Designing an antibody Fv against a DUF2288 protein

The target was a DUF2288 domain-containing protein from Bacteriovoracales, possibly a single domain of the full protein.

Target sequence: MSKELKDKLKEEIDQASWAMLEDHYKRGAVFLVNKVELEDVGVALATDDTQKVKLWLDNEELVKVDEPHQKEWEKTANEKNFKFLIIQPYVLIQLLN

Starting Fv: VH: QVQLQQSGPELVKPGVSVKISCKASGYTFTFYRMYWVKQRPGQGLEWIGWIRPRDGATKYNEKFKGKATLTADTSSSTASMQLSSLTSEDSAVYFCARSIIFNFDYWGQGTSVTVSS VL: DIVLTQSPASLAVSLGQRATISCRASESVNDDGVDVMNWYQQKPGQPPKLLIYRASNLESGIPARFSGSGSRTDFTLTINPVEADDVATYYCQQSLDGSATFGSGTKLEIK

The site combined helices, strands and loops. Heavy-chain residues carry the prefix H:, light-chain residues L:, and target residues none, with sequential numbering along each chain. Initially, the heavy chain covered a hydrophobic patch around M20, F84 and I86 and paired arginines with E12 and D14. The light chain met K8, A46 and T47, and both chains reached L5 and Q88. Nothing was measured in the laboratory; all structures and binding outcomes were computed.

The first candidate, H:T28V in CDR-H1, was predicted to enhance binding. Threonine had packed against M20 and hydrogen-bonded to its backbone, whereas valine kept only the packing. A nonpolar group of similar size probably suited the methionine well enough to outweigh the lost bond. This became the best design so far.

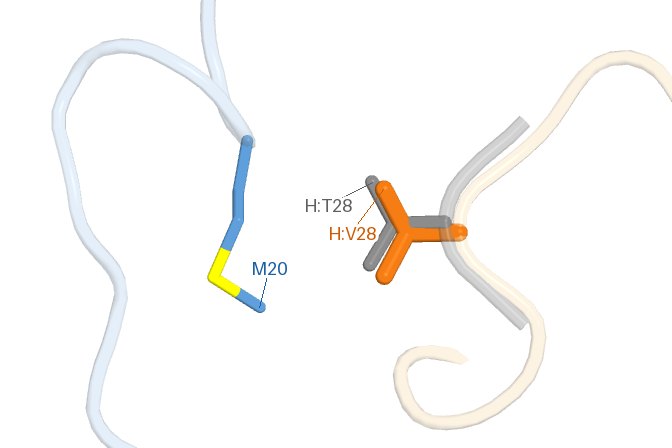
H:T28V beside M20, with the old side chain gray, the new one orange and target residues blue. The close-ups each come from a single predicted structure, whose polar contacts are dashed; the text goes by what most predictions agree on, which may be fewer bonds.

With H:Y32F/H:R33Y/H:N103T, predicted binding came out far weaker than for the best design so far. The original residues had packed on I86, formed a salt bridge with E12 and hydrogen-bonded to Q88, respectively. The candidate could not be placed reliably on the target, so no single loss could be blamed, and it was dropped.

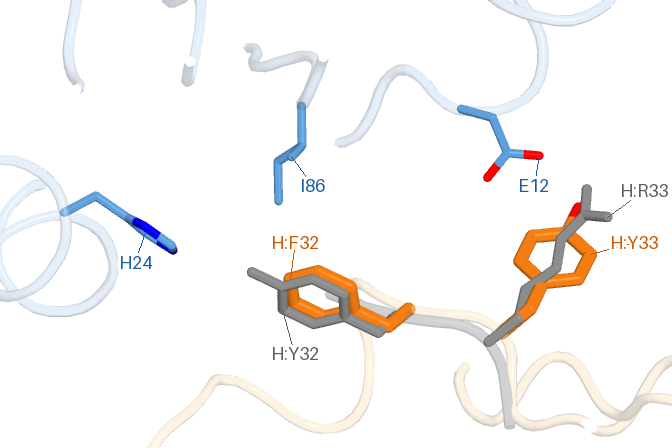
H:Y32F/H:R33Y, laid onto the earlier design's pose, near E12, H24 and I86.

The L:L96M change in CDR-L3 left computed affinity about the same. Leucine had only grazed K8, and methionine made no lasting contact. The position seemed too peripheral for this hydrophobic exchange to matter, and leucine was retained.

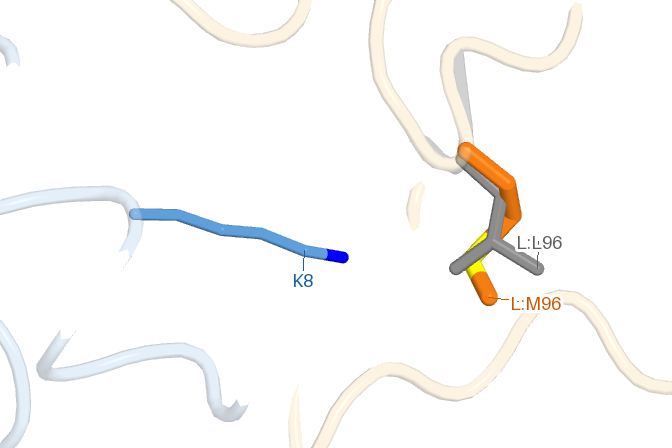
L:L96M near K8.

The L:G33Q candidate was expected to lose much of its affinity. This CDR-L1 glycine had scarcely reached T47, while glutamine packed against it, so the contacts did not explain the loss. Glycine permits backbone angles unfavorable to other residues, and the loop may have needed that freedom. It stayed.

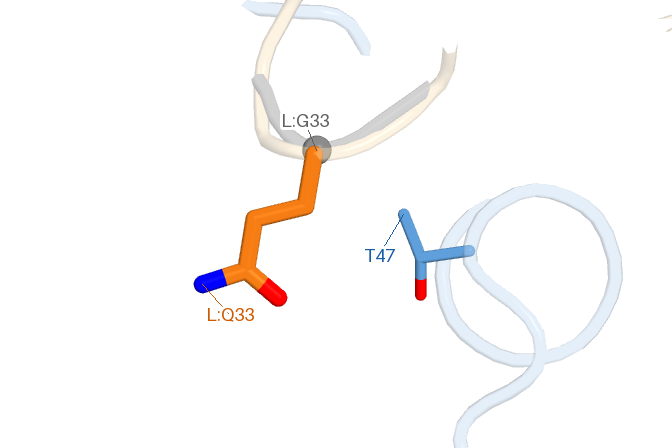
L:G33Q beside T47.

Next came L:G98F in CDR-L3, which appeared in the model to improve binding. Glycine had made no persistent contact, but phenylalanine packed on E12. Although glutamate ends in a charge, its methylene groups offer a nonpolar surface, and the ring probably filled unused space beside them. The change was carried forward.

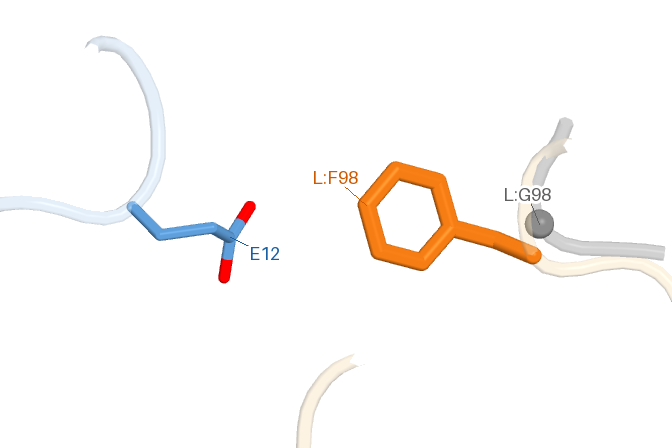
L:G98F beside E12.

According to the prediction, H:F104M/L:N57H bound better than the best design so far. H:104 in CDR-H3 had no stable target contact with either side chain. In CDR-L2, histidine made a hydrogen bond to D48 that asparagine had not. Nearby, L:R54 gained a salt bridge with D48 and a hydrogen bond to the A46 backbone, while L:D31 and L:V34 lost packing on L5. Engaging the acidic D48 plausibly helped, although the changes were not tested separately. Both were kept.

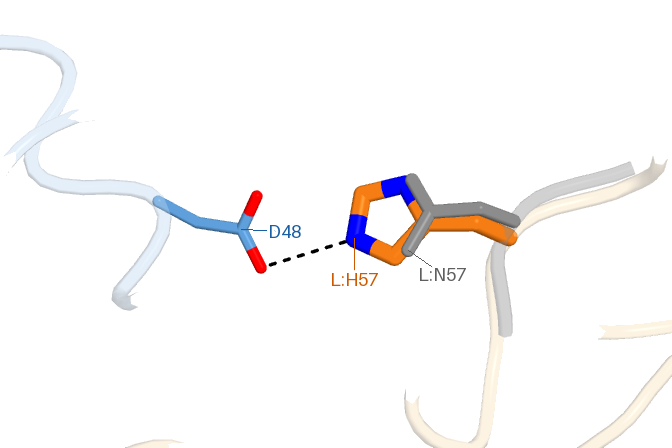
L:N57H beside D48.

Adopting H:F31G/H:I100E was predicted to impair binding severely. The CDR-H1 phenylalanine had covered A16, M20, L21, F84 and I86, whereas glycine merely brushed F84 and I86. In CDR-H3, glutamate preserved isoleucine's packing on Q88, bonded to that residue's backbone and reached I86. Elsewhere, H:R54 lost its salt bridge with D14. Uncovering the hydrophobic patch was the likeliest cause, though the glutamate may have contributed. Neither change was kept.

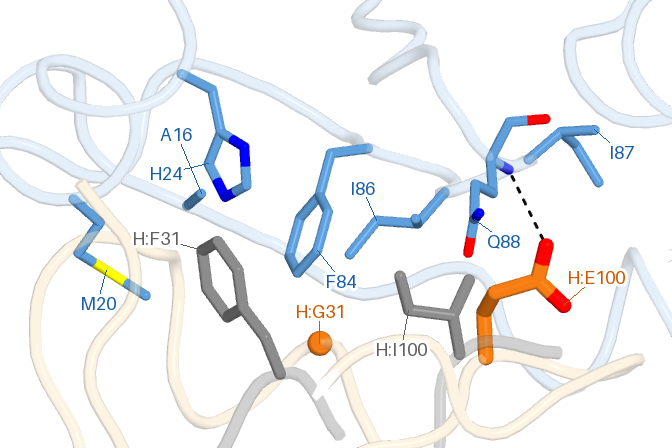
H:F31G/H:I100E with A16, M20, F84, I86 and Q88.

With L:D97N in CDR-L3, modeled binding came out about equal to that of the best design so far. The salt bridge to K8 became a hydrogen bond, and L:D31 and L:V34 regained packing on L5. A neutral polar partner for the lysine thus seemed adequate here, but it offered no advantage, and aspartate remained.

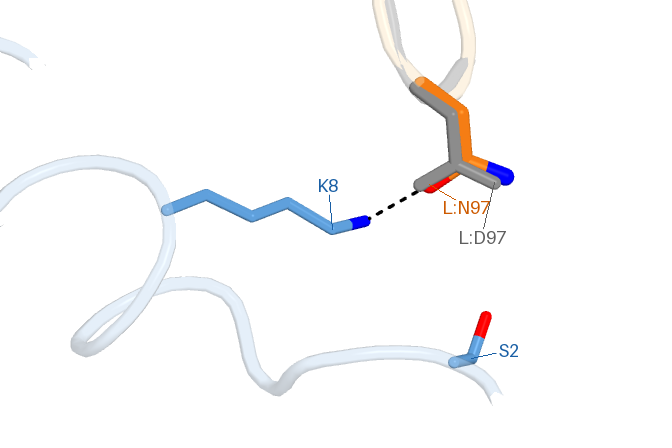
L:D97N near S2 and K8.

The H:I101G/L:Y53F pair sharply compromised predicted affinity. The CDR-H3 isoleucine had packed on L9 and E12, and glycine held neither. Its neighbors also let go, H:I100 of Q88 and H:F102 of L5 and A46. The framework ring at L:53 lay against Q88 with or without its hydroxyl. This suggested that removing the isoleucine had loosened the loop, though the pair could not prove it. The candidate was discarded.

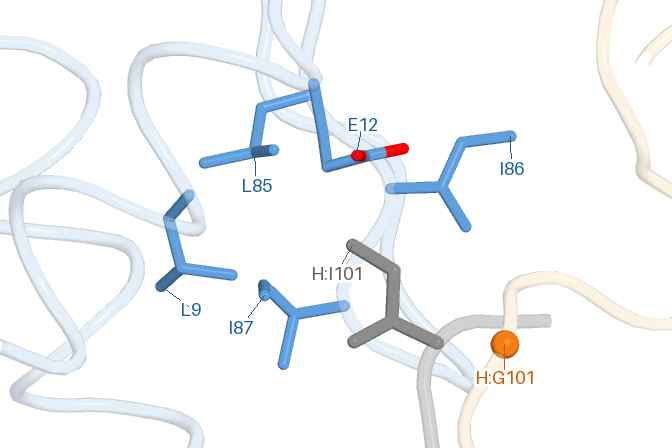
H:I101G with L9, E12, L85, I86 and I87.

The H:T30Y candidate was expected to bind far more weakly. In CDR-H1, threonine had only skimmed M20. Tyrosine packed against it, but H:F31 lost contact with L21. The bulky ring may have nudged its neighbor out of a better fit on the hydrophobic patch, and threonine was retained.

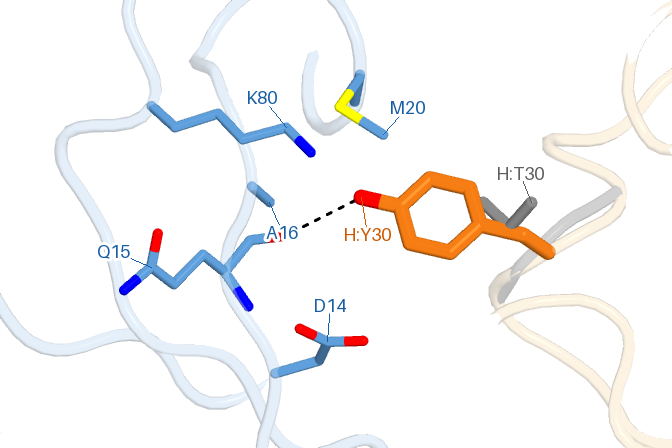
H:T30Y near D14, Q15, A16 and M20.

The combination H:A57S/H:I100N/L:S99T appeared to enhance binding in the model. Neither H:57 in CDR-H2 nor L:99 in CDR-L3 held a steady target contact before or after. Asparagine at H:100 kept the packing on Q88 and added a hydrogen bond to it, while L:D31 recovered its contact with L5. Amides can both donate and accept hydrogen bonds, making this pairing a plausible, though not isolated, source of the gain. All three changes entered the best design so far.

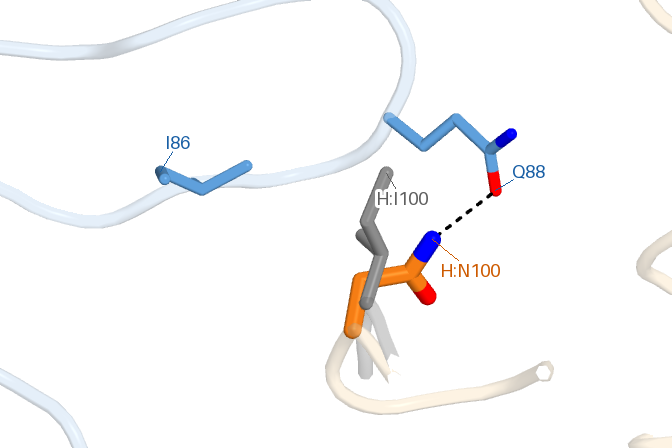
H:I100N beside I86 and Q88.

According to the prediction, H:N100K bound worse than that design. Lysine gave up asparagine's hydrogen bond and packing with Q88, instead forming a salt bridge with E12 and touching I86. H:R54 also lost a hydrogen bond to the E12 backbone. Since H:R33 and H:R52 already paired with E12, another positive charge probably added too little to repay these losses. Asparagine stayed.

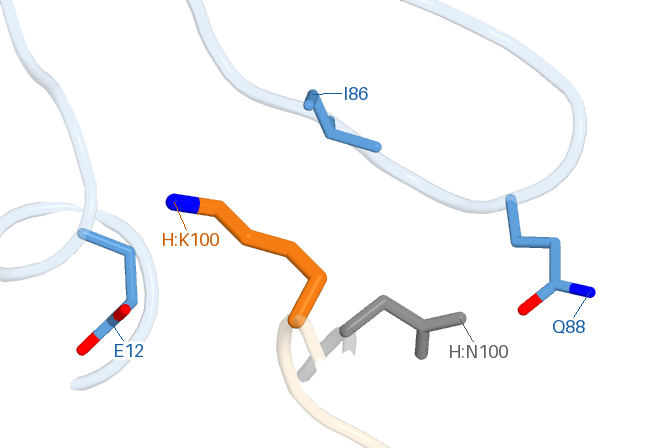
H:N100K with E12, I86 and Q88.

Introducing H:F31Y/H:R54S/L:H57T was predicted to weaken binding greatly. H:F31 had covered the hydrophobic patch, H:R54 in CDR-H2 had bound D14 and the backbone of E11 and E12, and L:H57 had bonded to D48. No dependable pose emerged for the candidate. A hydroxyl on the patch or shorter side chains facing the aspartates could each have been costly, and all three changes were rejected.

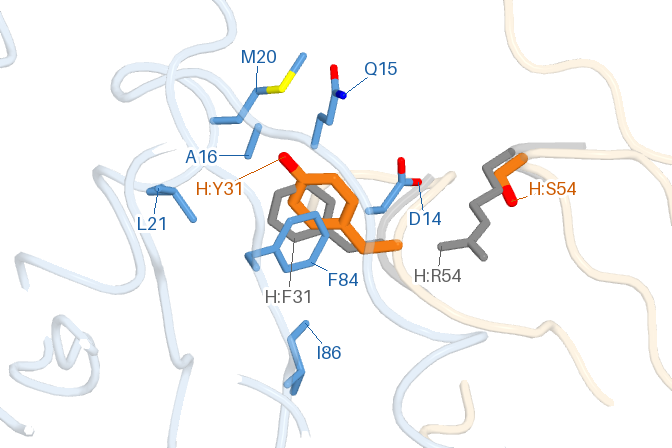
H:F31Y/H:R54S near D14, A16, M20, L21, F84 and I86.

With H:F102L in CDR-H3, computed binding came out weaker. Phenylalanine had packed on L5 and A46, but leucine kept no stable contact, and H:I101 slipped away from L9. Hydrophobicity alone seemed insufficient, with the ring's size and shape probably needed to reach both helices. Phenylalanine was retained.

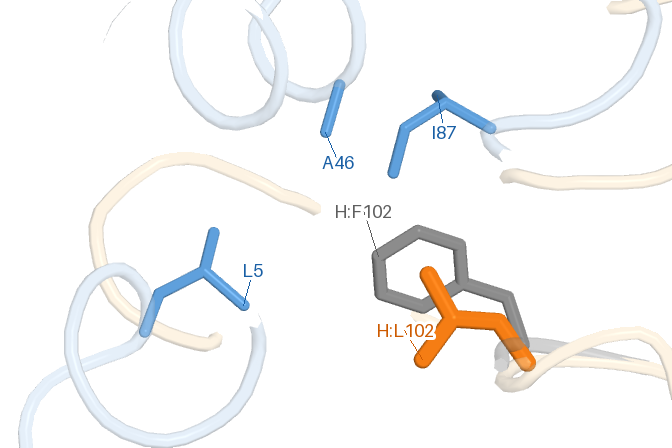
H:F102L near L5, A46 and I87.

The H:R33N/L:D32W/L:V34T changes greatly reduced predicted affinity. Asparagine scarcely reached E12, where arginine had formed a salt bridge. In CDR-L1, tryptophan traded aspartate's packing and backbone bond at L5 for contacts with K3 and E4. Threonine kept valine's contact with T47 and bonded to the A46 backbone, but left L5. H:N100 and H:I101 also lost packing on Q88 and L9. New contacts elsewhere apparently failed to offset these losses, whose separate costs were unknown, and the candidate was set aside.

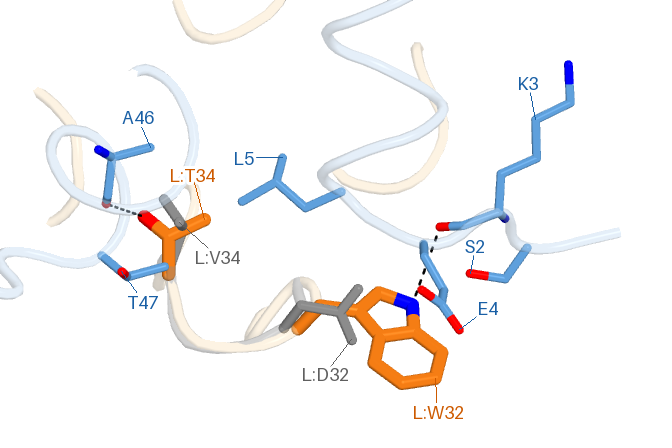
L:D32W/L:V34T with K3, E4, L5, A46 and T47.

The L:G33V candidate was expected to lose affinity. Valine packed on T47, which glycine had only grazed, while L:D31 lost its packing on L5. Polar glutamine and nonpolar valine had now both fared worse here, suggesting that the loop needed glycine's small size or flexibility. Glycine again remained.

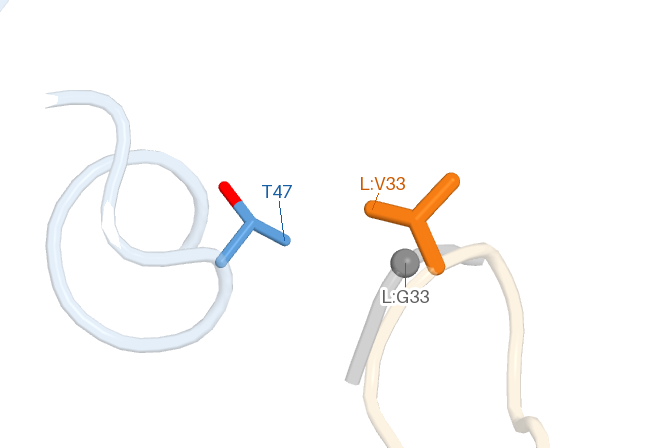
L:G33V beside T47.

The best design overall carried H:T28V/H:A57S/H:I100N/H:F104M/L:N57H/L:G98F/L:S99T. It was predicted to bind far better than the starting Fv, with a confidently modeled interface.

Final Fv: VH: QVQLQQSGPELVKPGVSVKISCKASGYVFTFYRMYWVKQRPGQGLEWIGWIRPRDGSTKYNEKFKGKATLTADTSSSTASMQLSSLTSEDSAVYFCARSNIFNMDYWGQGTSVTVSS VL: DIVLTQSPASLAVSLGQRATISCRASESVNDDGVDVMNWYQQKPGQPPKLLIYRASHLESGIPARFSGSGSRTDFTLTINPVEADDVATYYCQQSLDFTATFGSGTKLEIK

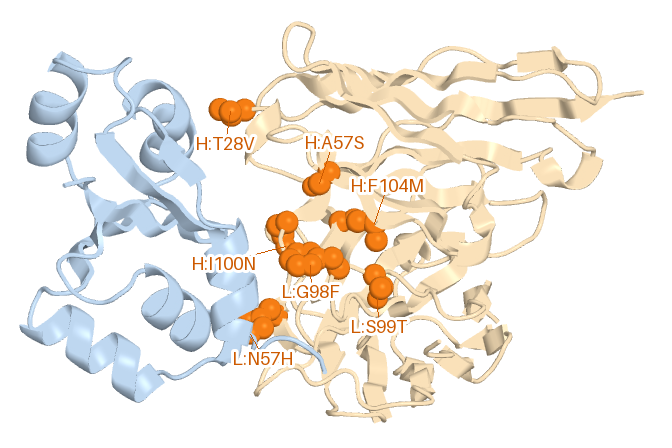
The final complex, with the target pale blue, the binder pale orange and the side chains that differ from the start as orange spheres.

For this target, the predictions favored nonpolar cover on two surfaces: H:V28 and H:F31 on the patch around M20, F84 and I86, and H:I101 and the aromatic H:F102 against L9, L5 and A46. Around the acidic residues, the best models kept H:R33, H:R52 and H:R54 facing E12 and D14, placed the ring of L:F98 against E12, and offered L:R54 and L:H57 to D48. Q88 was well served by neutral amides at H:100 and H:103, while K8 accepted either aspartate or asparagine at L:97.

The predictions disfavored replacing glycine at L:33, tyrosine at H:30, lysine at H:100 and leucine at H:102. They also argued against stripping the side chains at H:31 and H:101 or replacing the arginines at H:33 and H:54, although that evidence came only from combined changes. An added contact was no guarantee of better predicted binding, particularly when a neighboring residue lost its own.